Client: The target is 14-3-3-like protein GF14 iota isoform X1 from Camelina sativa: MSSSGSDKERETFVYMTKLSEQAERYDEMVETMKKVARVNSELTVEERNRLSVGYKNVIRARRASWKIMSSIKQNEECKGNESNVKHIKGYRQKVEDELANICQDILKPH

The starting nanobody, numbered sequentially, is: QVQLVESGGGLVQAGGSLRLSCAASGSISDTLMMGWYRQAPGKQRELVAAIMGSGRTAYADSVKGRFTLSRDNAKNTVYLQMNSLKPEDTAVYYCNVMSLDEYWGQGTQVTVSS

In silico complex, binder last:
Amino acid sequence: MSSSGSDKERETFVYMTKLSEQAERYDEMVETMKKVARVNSELTVEERNRLSVGYKNVIRARRASWKIMSSIKQNEECKGNESNVKHIKGYRQKVEDELANICQDILKPH
Amino acid sequence: QVQLVESGGGLVQAGGSLRLSCAASGSISDTLMMGWYRQAPGKQRELVAAIMGSGRTAYADSVKGRFTLSRDNAKNTVYLQMNSLKPEDTAVYYCNVMSLDEYWGQGTQVTVSS
């Protein structure tokens, strides 16, 4: 264990990313891995791979939500429920906005 | 299942331009999220540009201002316009649906000579 406060803080964040991965809490996993990158400007190969796994899973979850919303939208369209269709489109747009933010994260941080 | 085929790569002088195409075998939904990636020899594959179903785009800092991503739903195709190319842009370029990156096509080679 390193004697510096910075090294100990980093070690804690790395441990927490491993816990969040095991718990399948991928949003937290990604956020905690970003904290690791801020303590040290360079991630190891293993740490970069772990961050990649986290992002893949966050995207997968939003895509699943998008698919559910699309299925519900189709059902409401068949019923002629125009007000509900409008609400579903709005909620689906919220999911798309979250995907856009994830893309920007992938493109910018280490 | 959407199948994606990359094309438009080639050899170009520094400062030149290329337009890459990503043709889909199925309908590209206006809500699907597409990405262009590149992999230089000995490096990891990296995302360089993404286009959301809304048409909103995002770019890596290394290509921002030089690359433009667009989609043509009538042709079922996504385009990457690459301008002011640099030797550092030399790579195999791939497109994919961002949530389905387990399968990768052959890609299209872009080589930028000085």

Consultant: All the structures and binding changes here are computed, and none is measured.

Client: What does Tyr59Arg do in the binder's CDR2?

Consultant: Predicted binding is essentially unchanged, so the starting design remains the current lead. Tyrosine only grazes the target's Leu107, and arginine merely brushes that residue and Gln104, finding no partner for its charge.

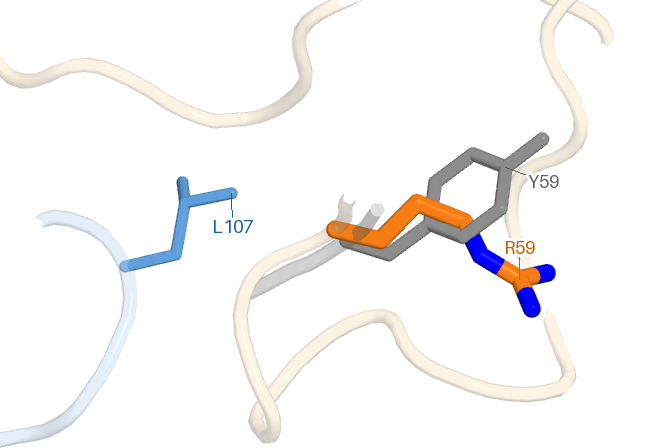
Tyr59Arg near target Leu107, with the old side chain gray, the new one orange and target residues blue. Here and below, any dashes link polar atoms that lie close in one sampled model; the description keeps to bonds found in a majority of the models.

Client: And Met52Ala/Met98Phe, in CDR2 and CDR3?

Consultant: That variant is predicted to bind worse. Met52 rests on the target's Ala100 and Met98 on its Cys103, but the variant has no reliable pose. Lost bulk at 52 or a rigid ring at 98 could be responsible.

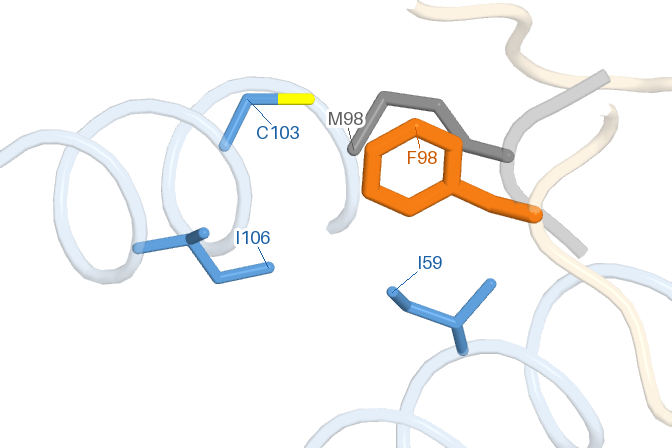
Met98Phe with target Ile59, Cys103 and Ile106.

Client: How about Thr31Gln/Ala58Arg, in CDR1 and CDR2?

Consultant: The pair is predicted to be tolerated, without displacing the current lead. In a shifted pose, Arg58 makes a salt bridge to the target's Asp97 and a hydrogen bond to its Asn101, where alanine had only faint contacts. Gln31, however, loses threonine's packing on target Trp66, so the effects may cancel.

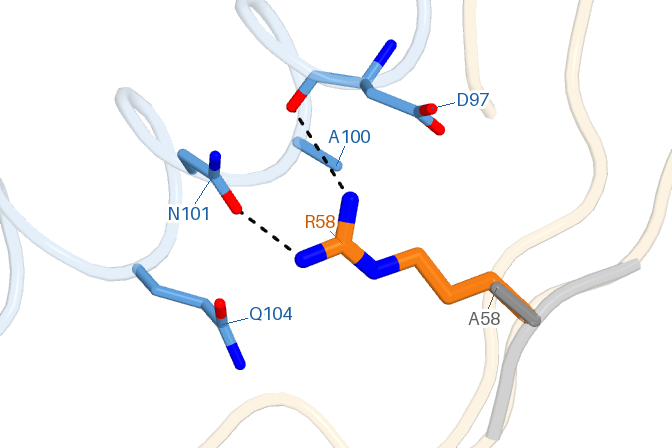
Ala58Arg with target Asp97, Ala100, Asn101 and Gln104, the old binder overlaid on the new pose.

Client: What happens with Asp101Leu in CDR3?

Consultant: It is expected to be a weaker binder. The aspartate only skims the target's Lys56, and with leucine no dependable pose emerges. So faint a contact explains little, though the negative charge may matter.

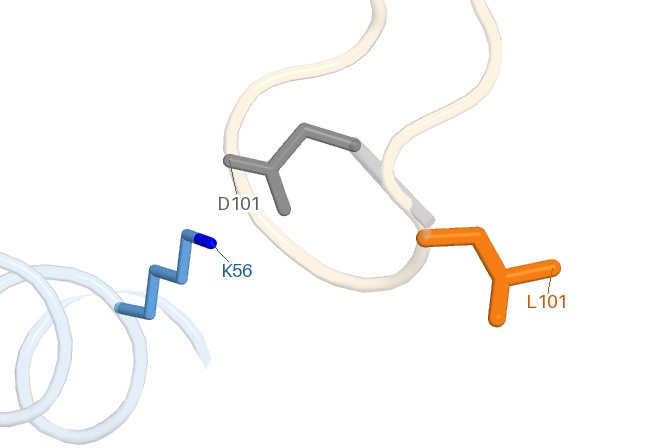
Asp101Leu near target Lys56.

Client: Does Arg56Asn/Tyr59His in CDR2 change anything?

Consultant: Predicted binding is weaker. Arg56 lies lightly against the target's Asp97 and Ala100, and Tyr59 against its Leu107, while the variant's placement is uncertain. Removing a positive charge near an aspartate is a plausible cause, but the histidine could contribute.

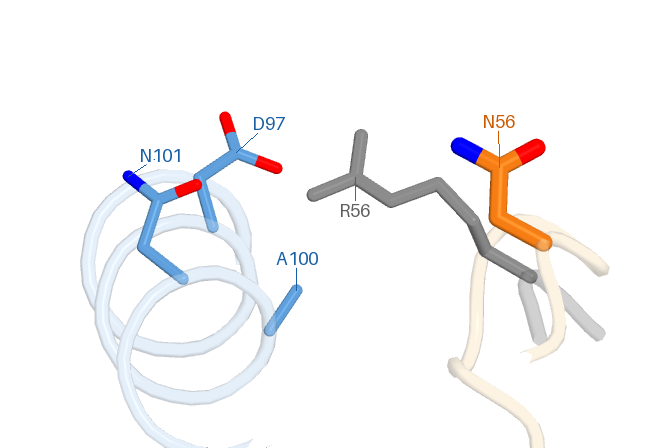
Arg56Asn with target Asp97, Ala100 and Asn101.

Client: What about Ser29Gln/Ser99Leu, in CDR1 and CDR3?

Consultant: Predicted binding stays about level, and the current lead stands. Position 29 loses a marginal contact with the target's Trp66. Ser99 packs against target Ile59 and hydrogen-bonds to target Arg63, whereas leucine just leans on Arg63. The binder's Leu32 also reaches that arginine, perhaps compensating.

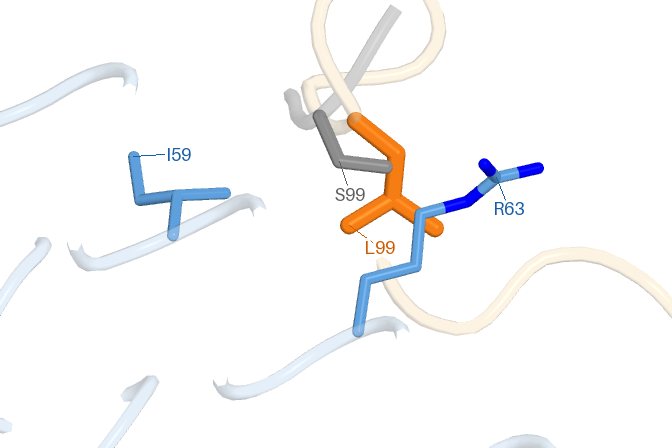
Ser99Leu with target Ile59 and Arg63.

Client: And Ser54Arg/Leu100His, in CDR2 and CDR3?

Consultant: This is a predicted gain and becomes the current lead. Ser54 has no stable contact, but arginine lies along the target's Gln93 and forms salt bridges with its Glu96 and Asp97, a natural match for neighboring acids. Position 100 exchanges packing on target Arg63 for a backbone hydrogen bond to target Lys67. The pose shifts, pairing the binder's Asp30 with target Arg92 and setting the binder's Leu32 against Arg63 and Glu96. This trial cannot divide the credit between the mutations.

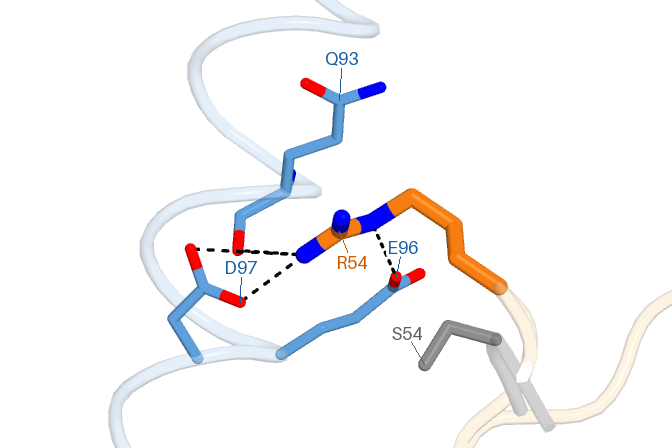
Ser54Arg with target Gln93, Glu96 and Asp97.

Client: From there, what does Leu32Asp/Arg56Leu do?

Consultant: It is predicted to bind far worse, with no credible pose. In the current lead, Leu32 of CDR1 nestles among the target's Arg63, Trp66, Glu96 and Leu99, while Arg56 hydrogen-bonds to its Asn101 and Gln104. The pair puts a charge into a packed site and strips away hydrogen-bond donors, and either could hurt.

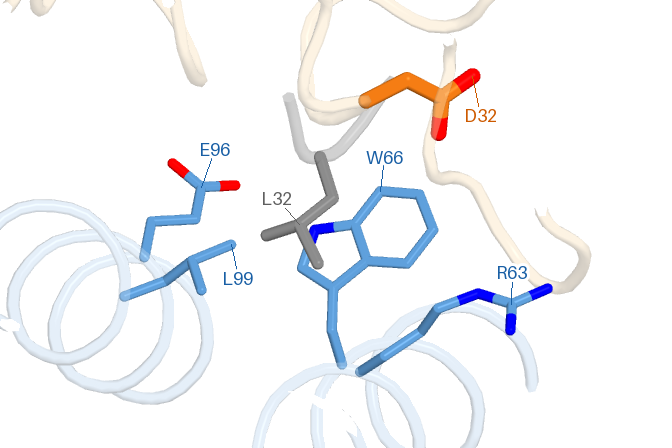
Leu32Asp overlaid on the earlier pose, with target Arg63, Trp66, Glu96 and Leu99.

Client: Suppose both CDR2 charges are reversed, with Arg54Glu/Arg56Asp?

Consultant: That is a predicted loss. Both arginines engage the target's helix between Gln93 and Gln104, and neither replacement holds a contact there. The target's Glu96 and Asp97 probably repel the new acids.

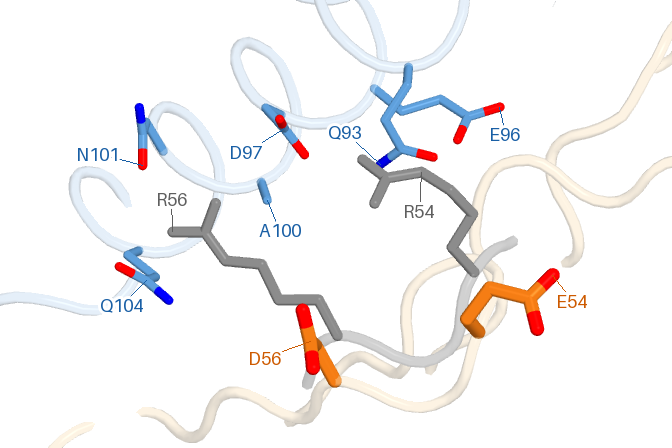
Arg54Glu/Arg56Asp with target Gln93, Glu96, Asp97, Ala100, Asn101 and Gln104.

Client: How does Leu32Met/His100Pro fare?

Consultant: The variant is expected to be a weaker binder. Methionine keeps only the target's Trp66 from leucine's cluster of partners. Proline, which has no backbone NH, touches target Lys56, and the hydrogen bond to Lys67 disappears. The binder's Asp30 and Arg54 also lose their bridges to target Arg92 and Asp97, respectively.

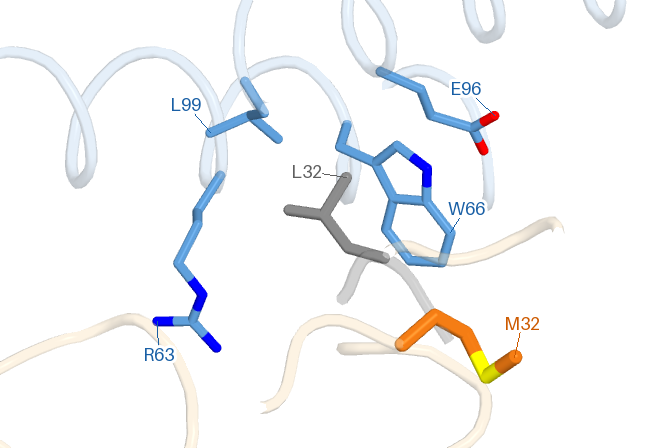
Leu32Met with target Arg63, Trp66, Glu96 and Leu99.

Client: And Tyr59Val/His100Trp?

Consultant: It is predicted to bind better and takes over as the current lead. Valine, like tyrosine, hardly reaches the target's Leu107, though the binder's neighboring Ala60 now packs there. Tryptophan keeps the backbone hydrogen bond to target Lys67, adds one to Arg63, and spreads its ring over Lys67 and Ser71. That broader surface is a likely contributor, although the mutations are not tested separately.

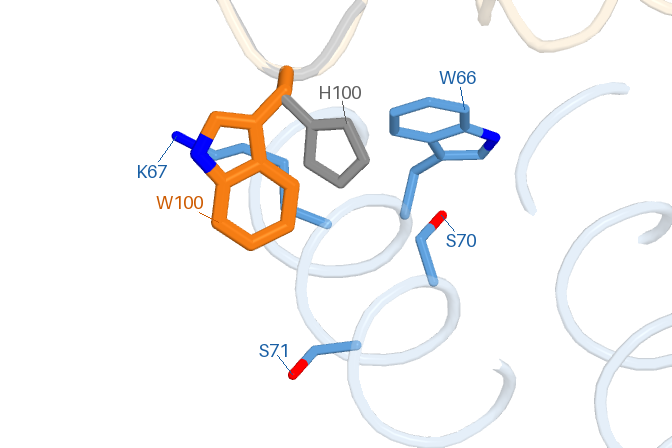
His100Trp with target Trp66, Lys67, Ser70 and Ser71.

Client: What does Glu102Gly do in CDR3?

Consultant: Predicted binding is much weaker. Glutamate only grazes the target's Arg63, yet with glycine the pose shifts, breaking the binder's Asp30 bridge to target Arg92 and its Leu47 packing on target Cys103. Glycine may loosen the loop, or the lost charge may matter at a distance.

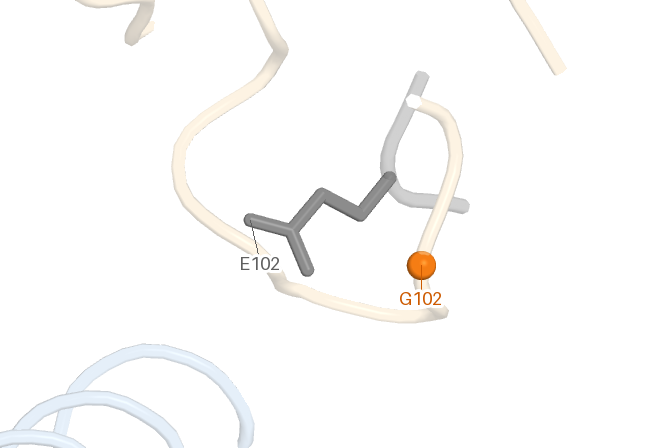
Glu102Gly, with the old binder overlaid on the new pose.

Client: And Ser99Ile in the same loop?

Consultant: That is predicted to be highly damaging. Isoleucine packs against the target's Ile59 and Ile106, but serine's backbone hydrogen bond to Arg63 goes, as do the binder's contacts from Asp30 to target Arg92 and Met52 to target Leu99. Leucine was tolerated in an earlier design and pose, so branching close to the backbone or the changed surroundings may be the problem.

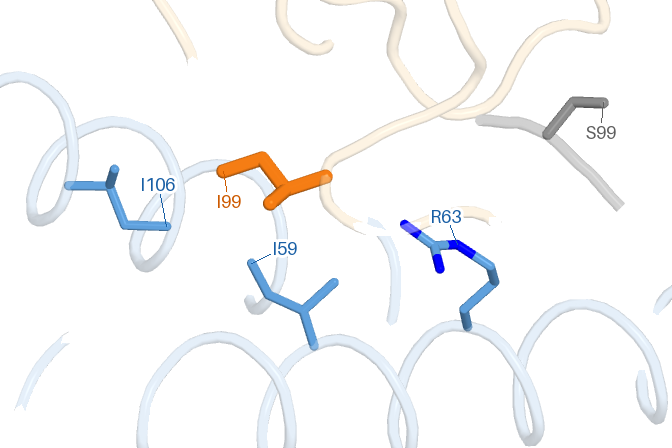
Ser99Ile with target Ile59, Arg63 and Ile106, the old binder overlaid on the new pose.

Client: What comes of Arg54Tyr?

Consultant: A large predicted loss. Tyrosine still lies against the target's Gln93 and Glu96 and hydrogen-bonds to Asp97, but cannot form arginine's salt bridges. The binder's Leu32 also leaves target Arg63 and Trp66. This single mutation suggests that position 54 needs positive charge as well as bulk.

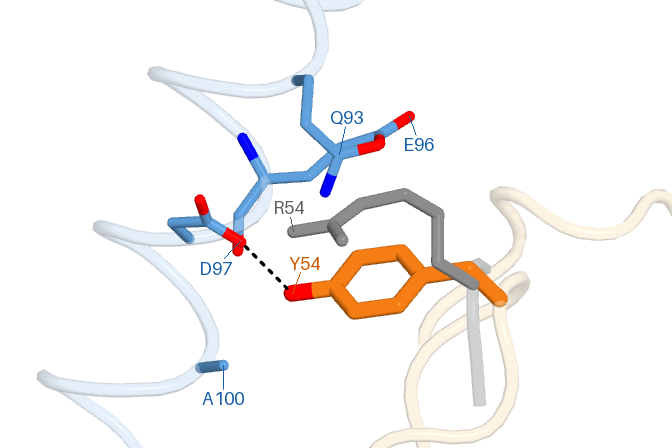
Arg54Tyr with target Gln93, Glu96, Asp97 and Ala100.

Client: What about the more conservative Leu32Val?

Consultant: It is expected to be a much weaker binder. Valine retains none of leucine's packing on the target's Arg63, Trp66, Glu96 and Leu99, and the pose shifts. It is probably too short. Methionine also loses most of those contacts, so leucine's shape seems to count along with its reach.

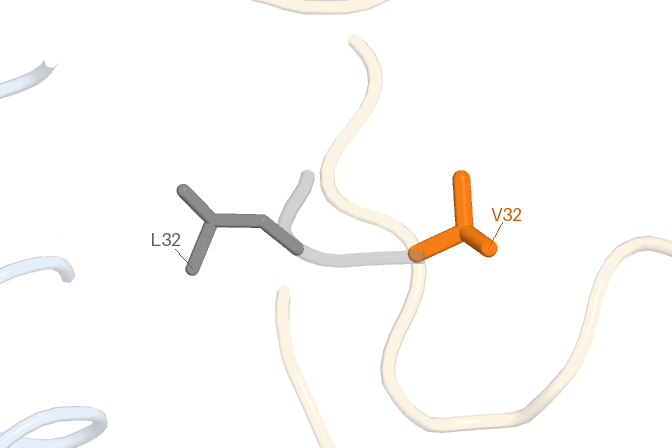
Leu32Val, with the old binder overlaid on the new pose.

Client: And Met33Tyr/Met98Asp, in CDR1 and CDR3?

Consultant: This pair is predicted to bind far worse. Tyr33 keeps methionine's contact with the target's Leu99 and adds Cys103. Asp98 gains a salt bridge to target Arg63 but gives up packing on Ile59. Meanwhile the binder's Asp30, Leu32 and Leu47 each lose a contact. The bulky ring or the short acid could be unsettling the fit.

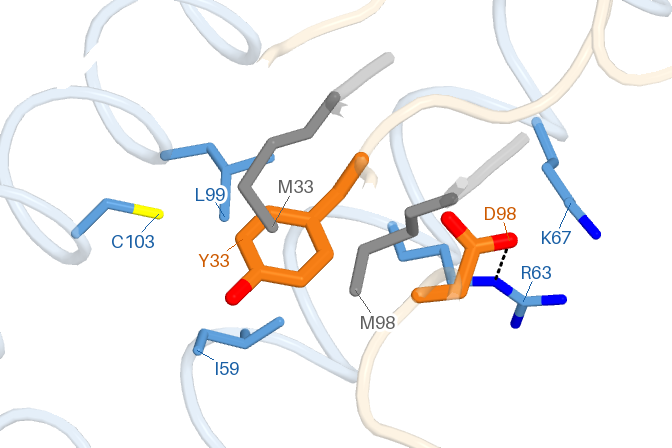
Met33Tyr/Met98Asp with target Ile59, Arg63, Lys67, Leu99 and Cys103.

Client: How does Arg56Gln/Ser99Gly turn out?

Consultant: Predicted binding drops sharply. Glutamine keeps neither arginine's packing on the target's Ala100 nor its hydrogen bond to Asn101. Glycine loses the backbone bond to target Arg63 and only skims Ile59 and Arg60. The pose shifts, pulling the binder's Leu32 off target Glu96 and Leu99, and either mutation may be responsible.

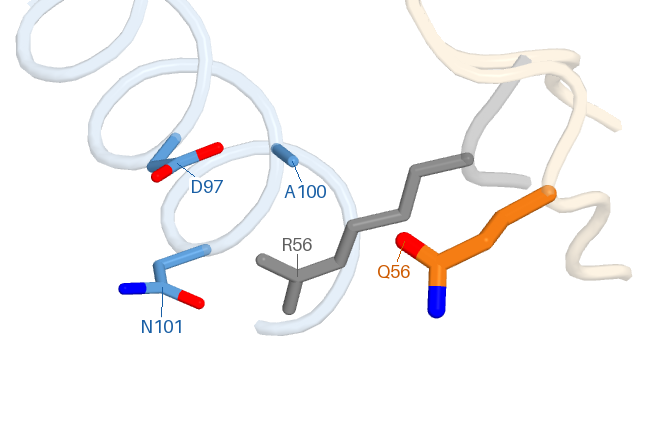
Arg56Gln with target Asp97, Ala100 and Asn101.

Client: What does Met98Glu do?

Consultant: It is predicted to be advantageous, making this the current lead. Glutamate preserves methionine's packing on the target's Ile59 and Arg63 while adding a salt bridge to Arg63. The binder's Ser99 and Trp100 lose their backbone hydrogen bonds but gain packing on target Trp66 and Gln74, respectively. Being one carbon longer than aspartate may let glutamate supply both charge and packing, though the aspartate variant also carries Met33Tyr.

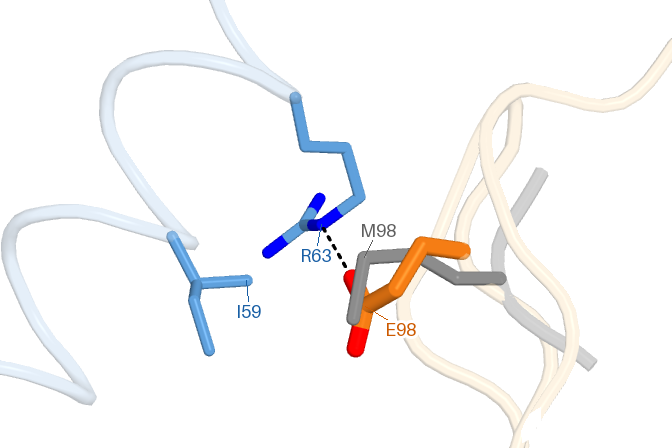
Met98Glu with target Ile59 and Arg63.

Client: And Asp101Tyr/Glu102Ser in CDR3?

Consultant: That is a large predicted loss. Both positions only brush the target's Arg63, before and after, yet the binder's Met52, Gly53 and Arg54 lose contacts with target Glu96. The local contacts do not explain this, but removing two acids near an arginine may weaken longer-range attraction.

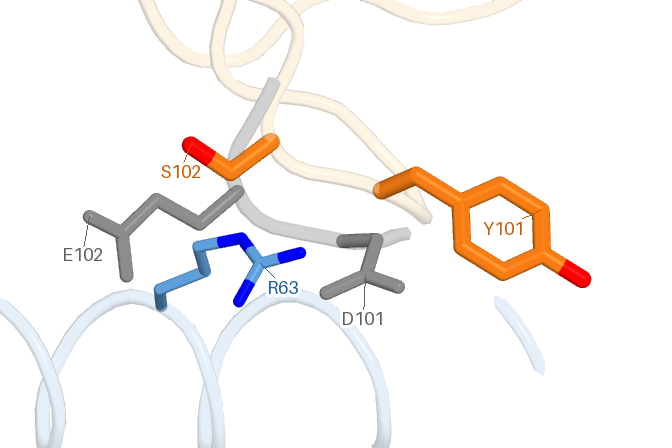
Asp101Tyr/Glu102Ser near target Arg63.

Client: Which design is best overall?

Consultant: The current lead, carrying Ser54Arg/Tyr59Val/Met98Glu/Leu100Trp, has a confidently modelled interface and is predicted to bind far better than the start. Its sequence is: QVQLVESGGGLVQAGGSLRLSCAASGSISDTLMMGWYRQAPGKQRELVAAIMGRGRTAVADSVKGRFTLSRDNAKNTVYLQMNSLKPEDTAVYYCNVESWDEYWGQGTQVTVSS

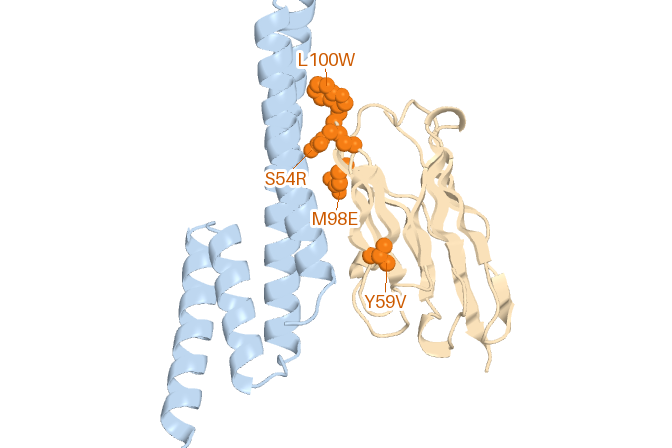
The final complex, with the target pale blue, the binder pale orange and side chains that differ from the start as orange spheres.

Client: So what does this target want from a binder?

Consultant: The predictions favor matched charges around well-fitted hydrophobic side chains. On the binder, that means arginine at 54 for the target's Glu96 and Asp97, and glutamate at 98 for its Arg63 and Ile59. Binder Asp30 pairs with target Arg92, a bridge missing from many weaker variants.

For packing, they favor leucine at 32, against the target's Arg63, Trp66, Glu96 and Leu99, and a broad tryptophan ring at 100, over its Lys67, Ser70, Ser71 and Gln74. The binder's Met33, Met52 and framework Leu47 cover the target's surface from Leu99 to Leu107. Binder Arg56, which bonds to target Asn101, also looks worth keeping, though it is only ever changed alongside another residue.

Binder position 59 appears permissive. The predictions argue against shortening Leu32, removing the positive charge at 54, placing isoleucine at 99, or giving up the acids at 101 and 102, however slight their direct contacts look.